Q: The target is a bacterial MEKHLA domain-containing protein: MTNNIQLPWQQETVIRHSLRLLRSFEYWTGRSLLYVNGSAQEIAQALFAAPFVLVSHGTEPDPIFNYGNRKALELWELSWQDFTKMPSRKTAEEVVQEERNRLLAETTSKGFSNFSGIRISSTGKRFYIKDGVVWNLLDENDQYCGQAAVYSNYEFML

The starting binder is a nanobody, numbered sequentially: EVQLVESGGGVVQPGGSLRLSCAASGFLLQISNNYWYRQAAGIERELIASIGHNGRIDYVDSVKGRFTISRDNSENTMYLQMNSLRAEDTGLYYCAAHNPLRDFGSPAEVRDYWGQGTLVTVSS

A model of the two together, with the target as the first chain:
């Protein structure tokens, strides 16, 4: 009965997704998101515990988060279960149209972009992200399966 | 600038083959849904084949088994291999892309792109 409640990095779907996050980041940016060796599960565990905030969502028209590492769950003050049921739009404020257009153009032509912006935790705390990276996710067949964002630099706002 | 440019059309005899190409610039076909349409004289434009961002391929019955859609992500180009061509395949062939543009944290904004078309004539 020890596996009735699995940690995220112990679930096969999350392990596979963790590899997609890392591979896709390198594919588009030419850089490694995390330098780690080991089994797929060990890599997934390291990514979950990484010292940056990492989130992703799928391809739905109104996307729902499908991944948040430990830092993300702490920042949003949500469990994995609650975080992965939340629409990503509920955590973002409307951005200026010029910045939105830039982000759209870059992610559709280059596959990734840098971003900054305001996010809102489940308790209503606002924080401003500095120097985030957003990229398109590719599955094992190089097919688009969502988007991810990573950042380590943010400031809480009143 | 966003463009889709078709090529490979021409005149061919019944039973012959042609390969159409659709080269994209300004956006990645890999992250969009891609389509081939055709339009015969006096008829509305018809979807004939699709390849999704997830690799899912679909055909209308009239071309199934004769036409093959594919995509080369490294060349940012989509193809339509047309075999066993018939007179009723004559028409102007268009490629199209349905690009669900995404701004992380916002609902997708969908944009449609169309090529200018390439003419295929099947005549004896």
């Amino acid at each position: 009965m020890t596996n009735n409640i699995q940690l995220p990095w112990q679930q096969e779907t999350v392990i596979r997704h963790s590899l997609r996050l890392l591979r896709s980041f390198e594919y588009w940016t030419g850089r490694s998101l995390l330098y780690v060796n080991g089994s797929a599960q060990e890599i997934a565990q390291a990514l979950f515990a990484a010292p940056f905030v990492l989130v992703s969502h799928g391809t739905e028209p109104d996307p729902i988060f499908n991944y948040g590492n430990r830092k993300a769950l702490e920042l949003w003050e949500l469990s994995w279960q609650d975080f992965t049921k939340m629409p990503s739009r509920k955590t973002a404020e409307e951005v200026v149209q010029e910045e939105r257009n830039r982000l759209l153009a870059e992610t559709t032509s280059k596959g990734f972009s840098n971003f900054s912006g305001i996010r809102i935790s489940s308790t209503g705390k606002r924080f401003y992200i500095k120097d985030g990276v957003v990229w398109n996710l590719l599955d094992e067949n190089d097919q688009y399966c969502g988007q991810a964002a990573v950042y380590s630099n943010y400031e809480f706002m009143l | 600038e966003v463009q889709l440019v078709e090529s490979g059309g021409g005149v061919v005899q019944p039973g012959g083959s042609l390969r159409l190409s659709c080269a994209a610039s300004g956006f990645l076909l890999q992250i969009s849904n891609n389509y081939w349409y055709r339009q015969a004289a006096g008829i509305e434009r018809e979807l004939i084949a699709s390849i999704g961002h997830n690799g899912r391929i679909d055909y209308v019955d009239s071309v199934k088994g004769r036409f093959t859609i594919s995509r080369d992500n490294s060349e940012n180009t989509m193809y339509l291999q047309m075999n066993s061509l018939r007179a009723e395949d004559t028409g102007l062939y268009y490629c199209a892309a349905h690009n669900p543009l995404r701004d992380f944290g916002s609902p997708a904004e969908v944009r449609d792109y169309w090529g200018q078309g390439t003419l295929v004539t099947v005549s004896s």

A: All structures and binding effects here are computed, not measured.

Q: True or false: the binder's G26L+R102H variant is predicted to outperform the starting design.

A: False, it underperforms badly, with no reliable pose. Binder G26 only grazes target S109, but R102 in CDR3 hydrogen-bonds to target Y144 and the backbone of T59 and E60. Histidine may not reach those partners, though either mutation could be responsible. The starting design remains the reference, the best so far, on which each step builds.

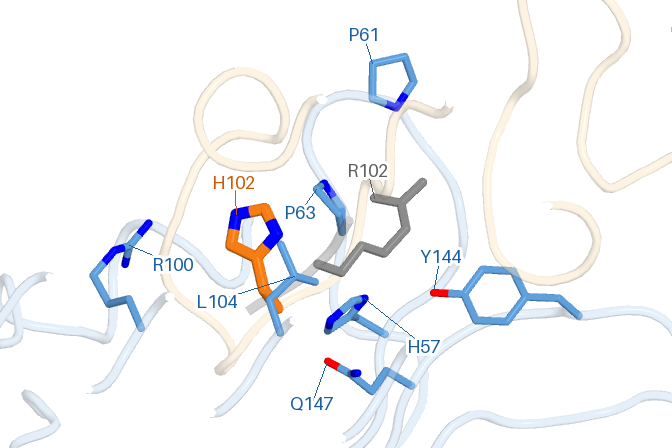
Binder R102H is shown near target H57, Y144 and Q147, with the old side chain gray, the new one orange and target residues blue. Here and below, any dashes link polar atoms that lie close in one sampled model; the text follows the consensus of the predictions, so the two can differ.

Q: Is L28T+H53L expected to bind the target worse?

A: Yes, far worse. Binder L28 in CDR1 rests against target W28, T108 and S109, while H53 in CDR2 touches target T59 and hydrogen-bonds to the Y144 backbone. Threonine offers less nonpolar surface and leucine's side chain cannot hydrogen-bond, but without a dependable pose these are only possible causes.

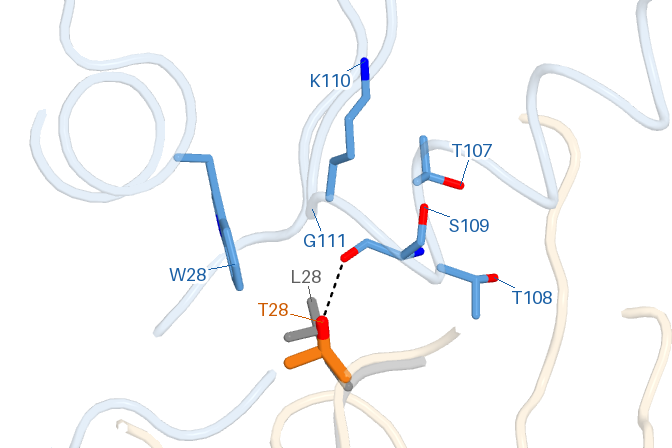
Binder L28T is shown near target W28, T108 and S109.

Q: In what direction, if any, would H53Y+P100K move predicted binding?

A: Upward, making this the reference. Binder Y53 still lies against target T59 and Y144, but hydrogen-bonds to T59 instead of the Y144 backbone. Neither proline nor lysine at binder position 100 makes a lasting contact. Binder R102 trades its T59 packing and Y144 hydrogen bond for contact with target P63, and binder P107 leaves target R89. Tyrosine's longer reach may help, though its effect is not isolated.

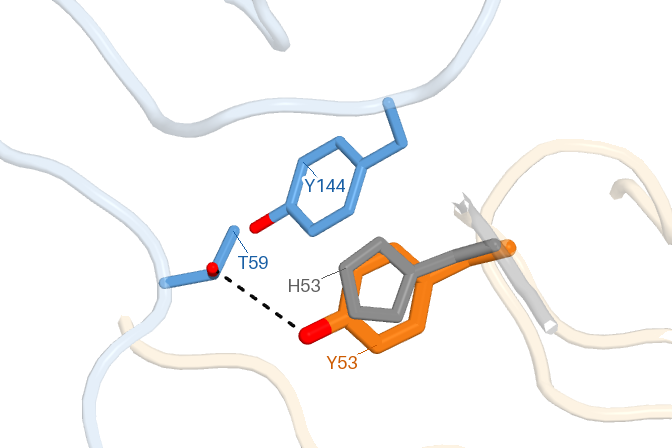
Binder H53Y is shown with target T59 and Y144.

Q: Hypothetically, would L28H+G105Q make binding worse or better?

A: Much worse, by prediction, with no settled placement. Histidine puts a polar ring where binder L28 meets target W28. Glutamine adds bulk where binder G105 skims target S88, R89 and A92. Either could spoil the fit.

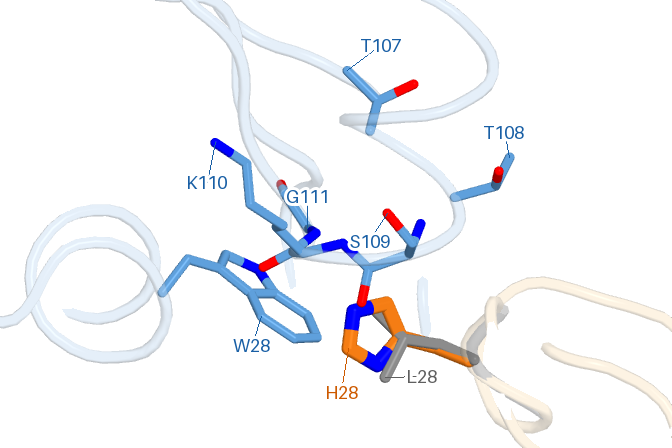
Binder L28H is overlaid on the earlier design's pose near target W28, T108 and S109.

Q: True or false: F27M+D103P would beat the reference in modelled binding.

A: False, it falls far short and cannot be placed reliably. Binder F27 only brushes target T108 and S109, whereas binder D103 forms a salt bridge with target R100 and touches L103. Proline removes the charge and restricts the backbone, making it the likelier cause.

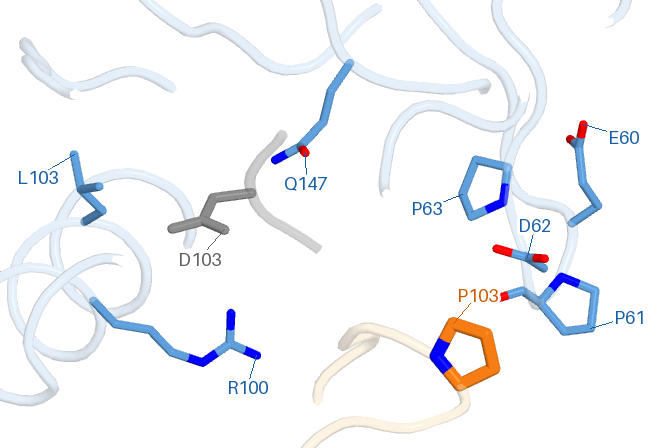
Binder D103P is overlaid on the earlier design's pose near target R100 and L103.

Q: Is Y53N+F104W predicted to bind worse?

A: Yes, worse. Binder N53 keeps target Y144, adding a backbone hydrogen bond, but loses T59. Binder F104 occupies a largely nonpolar pocket of target V55, S56, H57, F65, V134, Q147, A148 and A149. Tryptophan sits there too but misses V134. The larger ring may fit less well, or the loss of T59 may matter more.

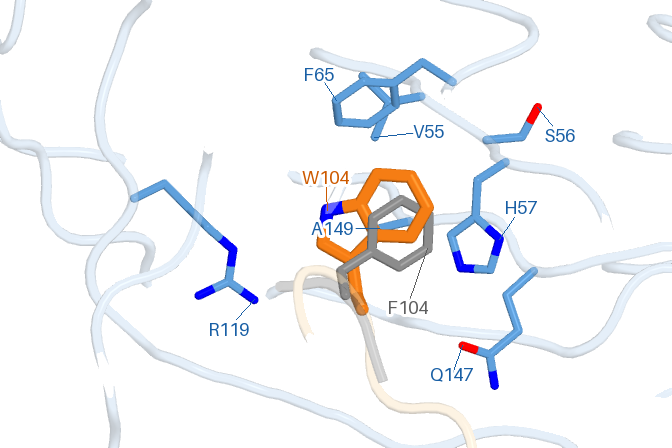
Binder F104W is shown among target V55, H57, F65 and A149.

Q: Which way, if any, would I31K+R102I move computed binding?

A: Sharply downward, and no trustworthy pose emerges. Binder I31 nestles against target T108, N136 and Y144, where lysine might partly bury a charge. Binder R102, which now leans on target P63, becomes a shorter, branched residue that may not reach it.

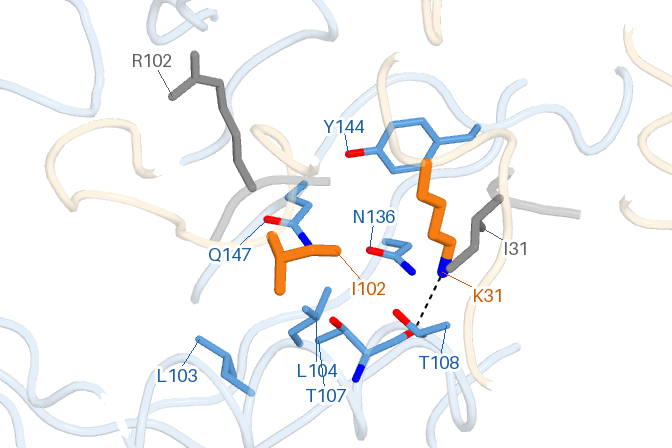
Binder I31K+R102I is shown near target T108, N136, Y144 and Q147.

Q: Would R56K+R102Y make predicted binding worse or better?

A: Far better, and it becomes the reference. Binder position 56 has no stable contact before or after. Y102 keeps target P63, adds H57, T59, Y144 and Q147, and hydrogen-bonds to the backbone of T59 and E60. A broad ring with a polar tip seems suited to this mixed surface and probably drives the gain.

Nearby, binder K100 and A108 gain hydrogen bonds to the target backbone at T59 and P61, respectively, and binder P107 regains target R89. Binder S106 and P107 lose hydrogen bonds to target R100, and binder F104 loses target S56.

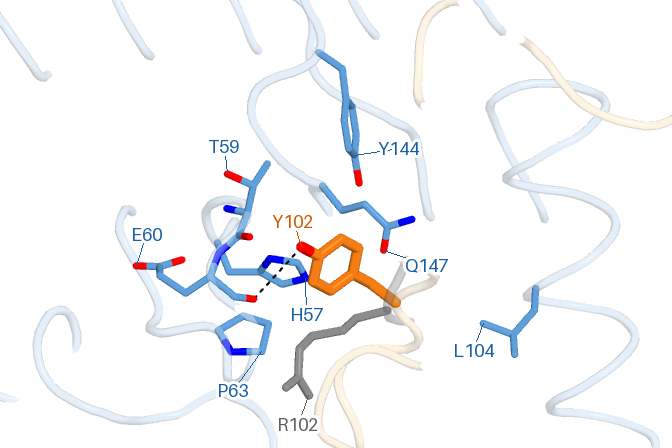
Binder R102Y is shown among target H57, T59, E60, P63, Y144 and Q147.

Q: True or false: N54D+Y102L is expected to outperform the reference.

A: False, it underperforms. Binder position 54 stays at the fringe of target Q143. L102 retains much of the tyrosine's packing, and its backbone hydrogen-bonds to target Q147, but it loses P63 and the bonds to T59 and E60. Nonpolar bulk seems to replace only part of what tyrosine supplies, though N54D may also cost something.

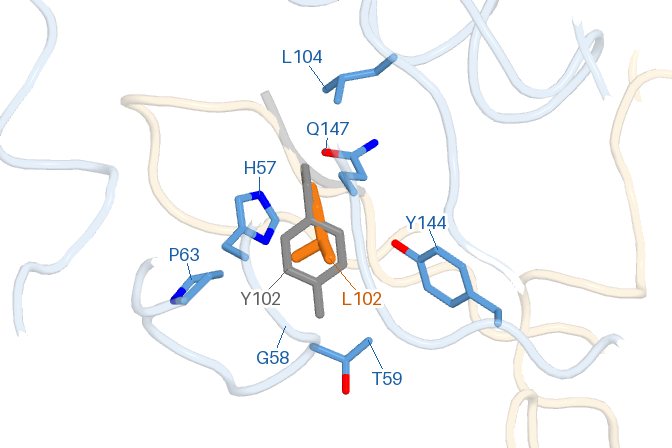
Binder Y102L is shown near target H57, T59, P63 and Q147.

Q: Is I31Y+Y102I going to bind worse in the predictions?

A: Yes, far worse, with no convincing pose. Tyrosine may crowd the space binder I31 fills beside target T108, N136 and Y144. Isoleucine at binder position 102 lacks the ring and hydroxyl that appear to suit the target's T59 loop.

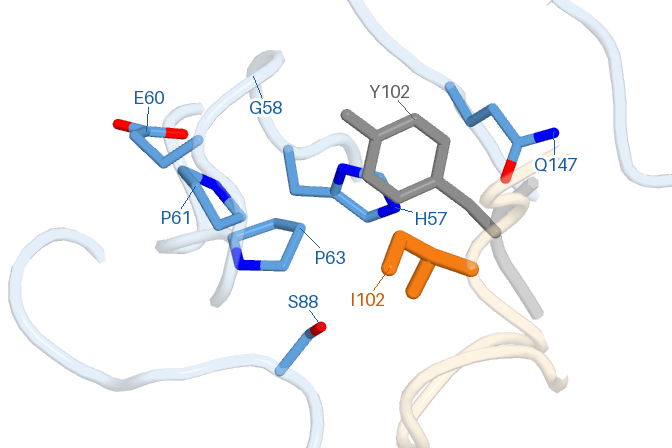
Binder Y102I is shown near target H57, E60, P63 and Q147.

Q: In what direction, if any, would Y53K+F104E move modelled binding?

A: Steeply downward, leaving the placement uncertain. Glutamate would bring a charge into the pocket where binder F104 meets target V55, F65 and V134, which is probably costly. Y53K also removes the ring lying against target T59 and Y144, so the blame may be shared.

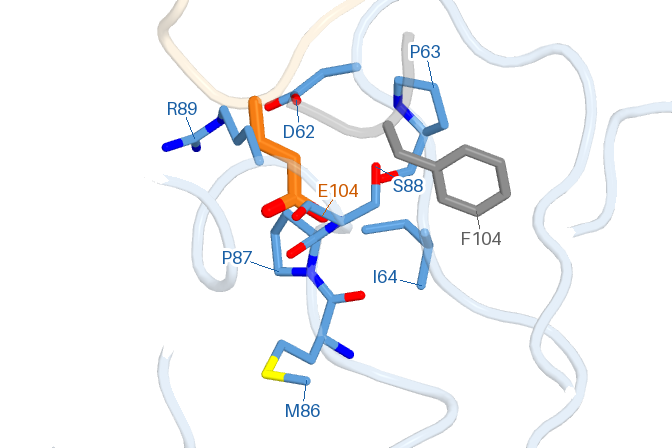
Binder F104E is overlaid on the earlier design's pose with target P63, S88 and R89.

Q: Hypothetically, would Y102D+A108H make this binder worse or better?

A: Far worse in predicted binding, with no clear pose. Aspartate gives up the broad packing of binder Y102 and brings negative charge near target E60 and D62. Binder A108 sits against target P61, backbone bonded to backbone, where histidine may be too large.

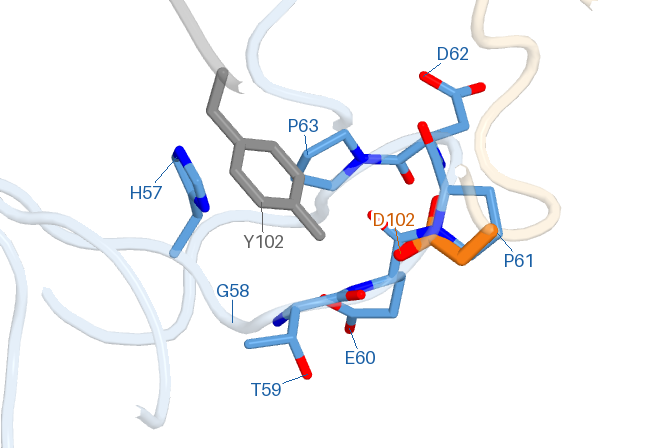
Binder Y102D is overlaid on the earlier design's pose near target H57, T59, E60 and D62.

Q: True or false: G26I+L101R is predicted to bind better than the reference.

A: False, it does much worse and finds no dependable position. Binder L101 covers target L104 and T108, a helical patch that seems poorly suited to arginine's charge. Binder G26 hardly meets target S109, but replacing glycine could strain CDR1.

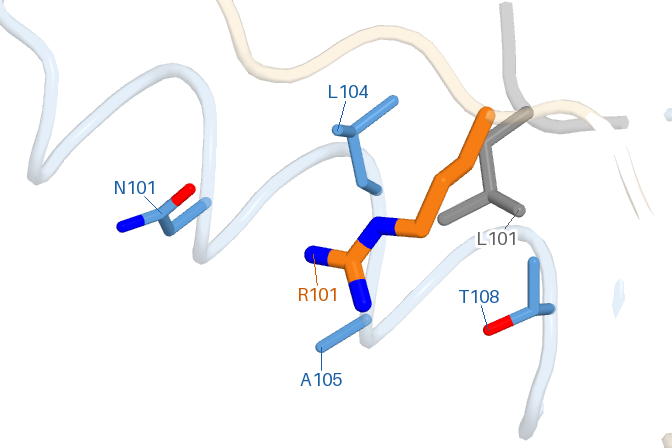
Binder L101R is overlaid on the earlier design's pose near target L104 and T108.

Q: Is Y53R+Y102F expected to bind worse?

A: Yes, far worse. Binder R53 holds target Y144 but loses T59. Binder F102, lacking the hydroxyl, keeps only target H57 and P63. The hydrogen bond from binder K100 to target T59 also goes, as does the salt bridge from binder D103 to target R100. Together, the tyrosines appear to hold a wider network in place.

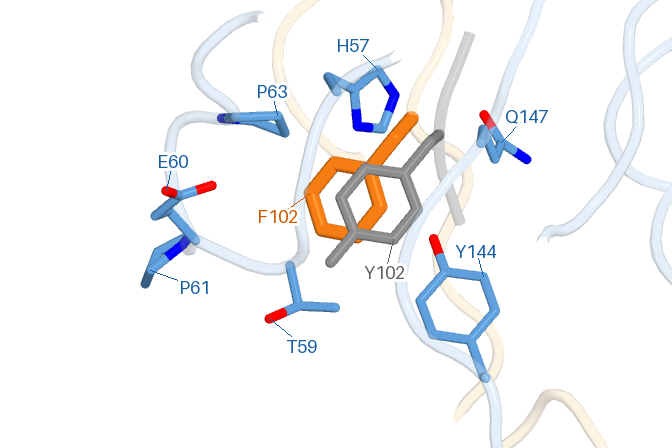
Binder Y102F is shown near target H57, T59, E60 and P63.

Q: Which way, if any, would Y53R+N54D shift predicted binding?

A: Downward. Binder R53 again loses target T59, as does binder K100, while D54 only skirts target Q143 and Y144. Binder L101 loses target T108, and gains such as a bond from binder R71 to target Q143 apparently do not compensate. The drop is smaller than with Y53R+Y102F, suggesting that the Y102 hydroxyl matters.

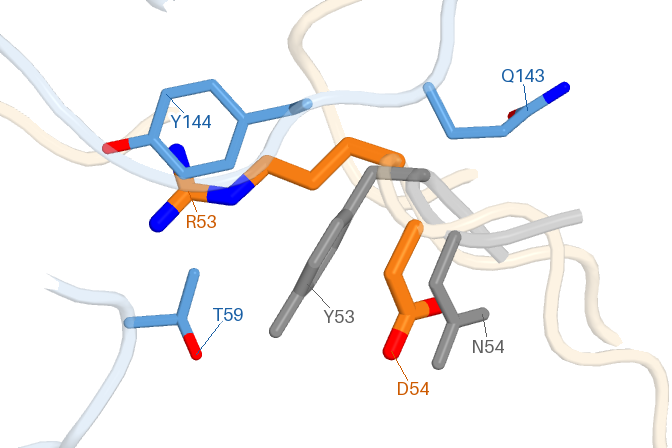
Binder Y53R+N54D is shown with target T59, Q143 and Y144.

Q: Would G26T+Q30W make computed binding worse or better?

A: Much worse, without a reliable pose. Binder Q30 lies against target L138 and hydrogen-bonds to the D142 backbone, an arrangement tryptophan may be too bulky to keep. Yet every variant replacing binder G26 has fared badly, so losing that glycine could also explain it.

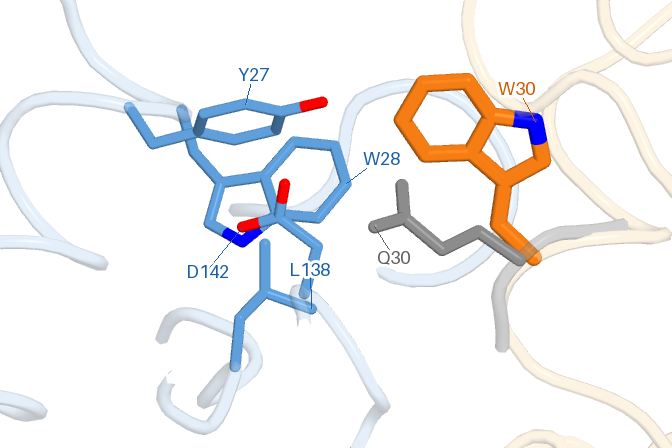
Binder Q30W is overlaid on the earlier design's pose near target L138 and D142.

Q: True or false: G105I+P107G would outperform the reference in modelled binding.

A: False, it underperforms by a wide margin. Binder I105 reaches target V95, but G107 gives up proline's contact with target R89, and binder Y102 loses its bond to target E60. These modest changes hardly explain so large a drop; altered CDR3 flexibility may contribute.

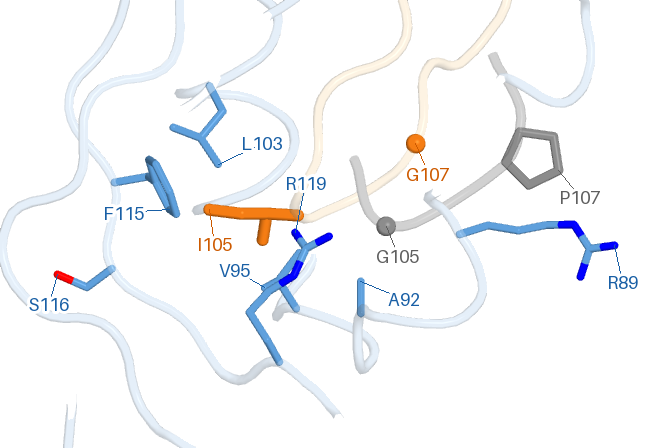
Binder G105I+P107G is shown near target R89, A92 and V95.

Q: Is N99L+P107V predicted to bind worse?

A: No, better, and it becomes the reference. Binder N99 has no lasting contact, whereas L99 settles against target T108. Binder V107 rests on target D62 in place of proline's contact with R89. Added nonpolar packing plausibly helps, but neither mutation can be credited alone.

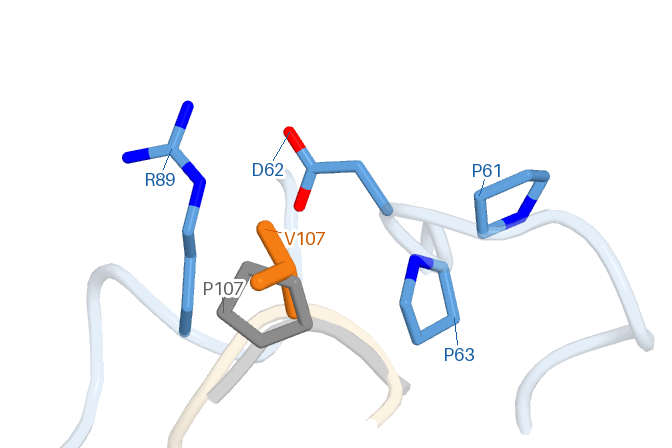
Binder P107V is shown near target D62 and R89.

Q: Which design is best overall?

A: The one carrying H53Y+R56K+N99L+P100K+R102Y+P107V, which has a confidently modelled interface and is predicted to bind far better than the start.

Its sequence is: EVQLVESGGGVVQPGGSLRLSCAASGFLLQISNNYWYRQAAGIERELIASIGYNGKIDYVDSVKGRFTISRDNSENTMYLQMNSLRAEDTGLYYCAAHLKLYDFGSVAEVRDYWGQGTLVTVSS

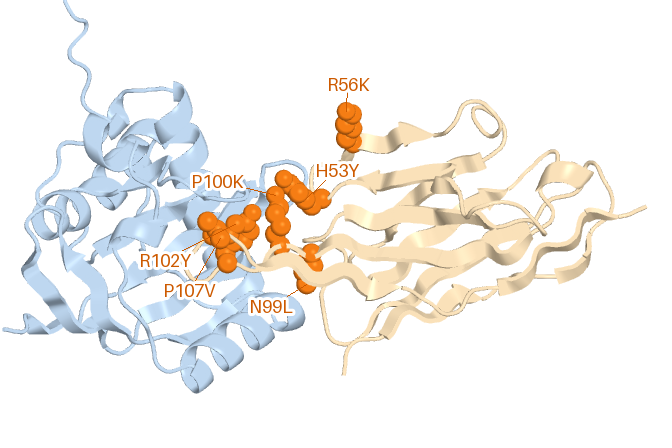
The final complex shows the target in pale blue and the binder in pale orange, with side chains that differ from the start as orange spheres.

Q: What does this target want from a binder?

A: Because mutations come in pairs, single-position preferences are inferences. In CDR3, the predictions favor phenylalanine at 104 for the pocket around target V55, F65 and V134, and tyrosine at 102 for both packing and hydrogen bonds along target T59 and E60. Binder Y53 supports that site from CDR2, and acidic D103 and E109 pair with target R100.

Around target T108, they favor aliphatic side chains at binder positions 28, 31, 99 and 101. Binder Q30 reaches the target's D142 backbone, and compact V107 and A108 suit target D62 and P61.

They disfavor charges at the nonpolar contacts, replacing either interface tyrosine, proline in place of binder D103, and side chains added at binder G26 or G105.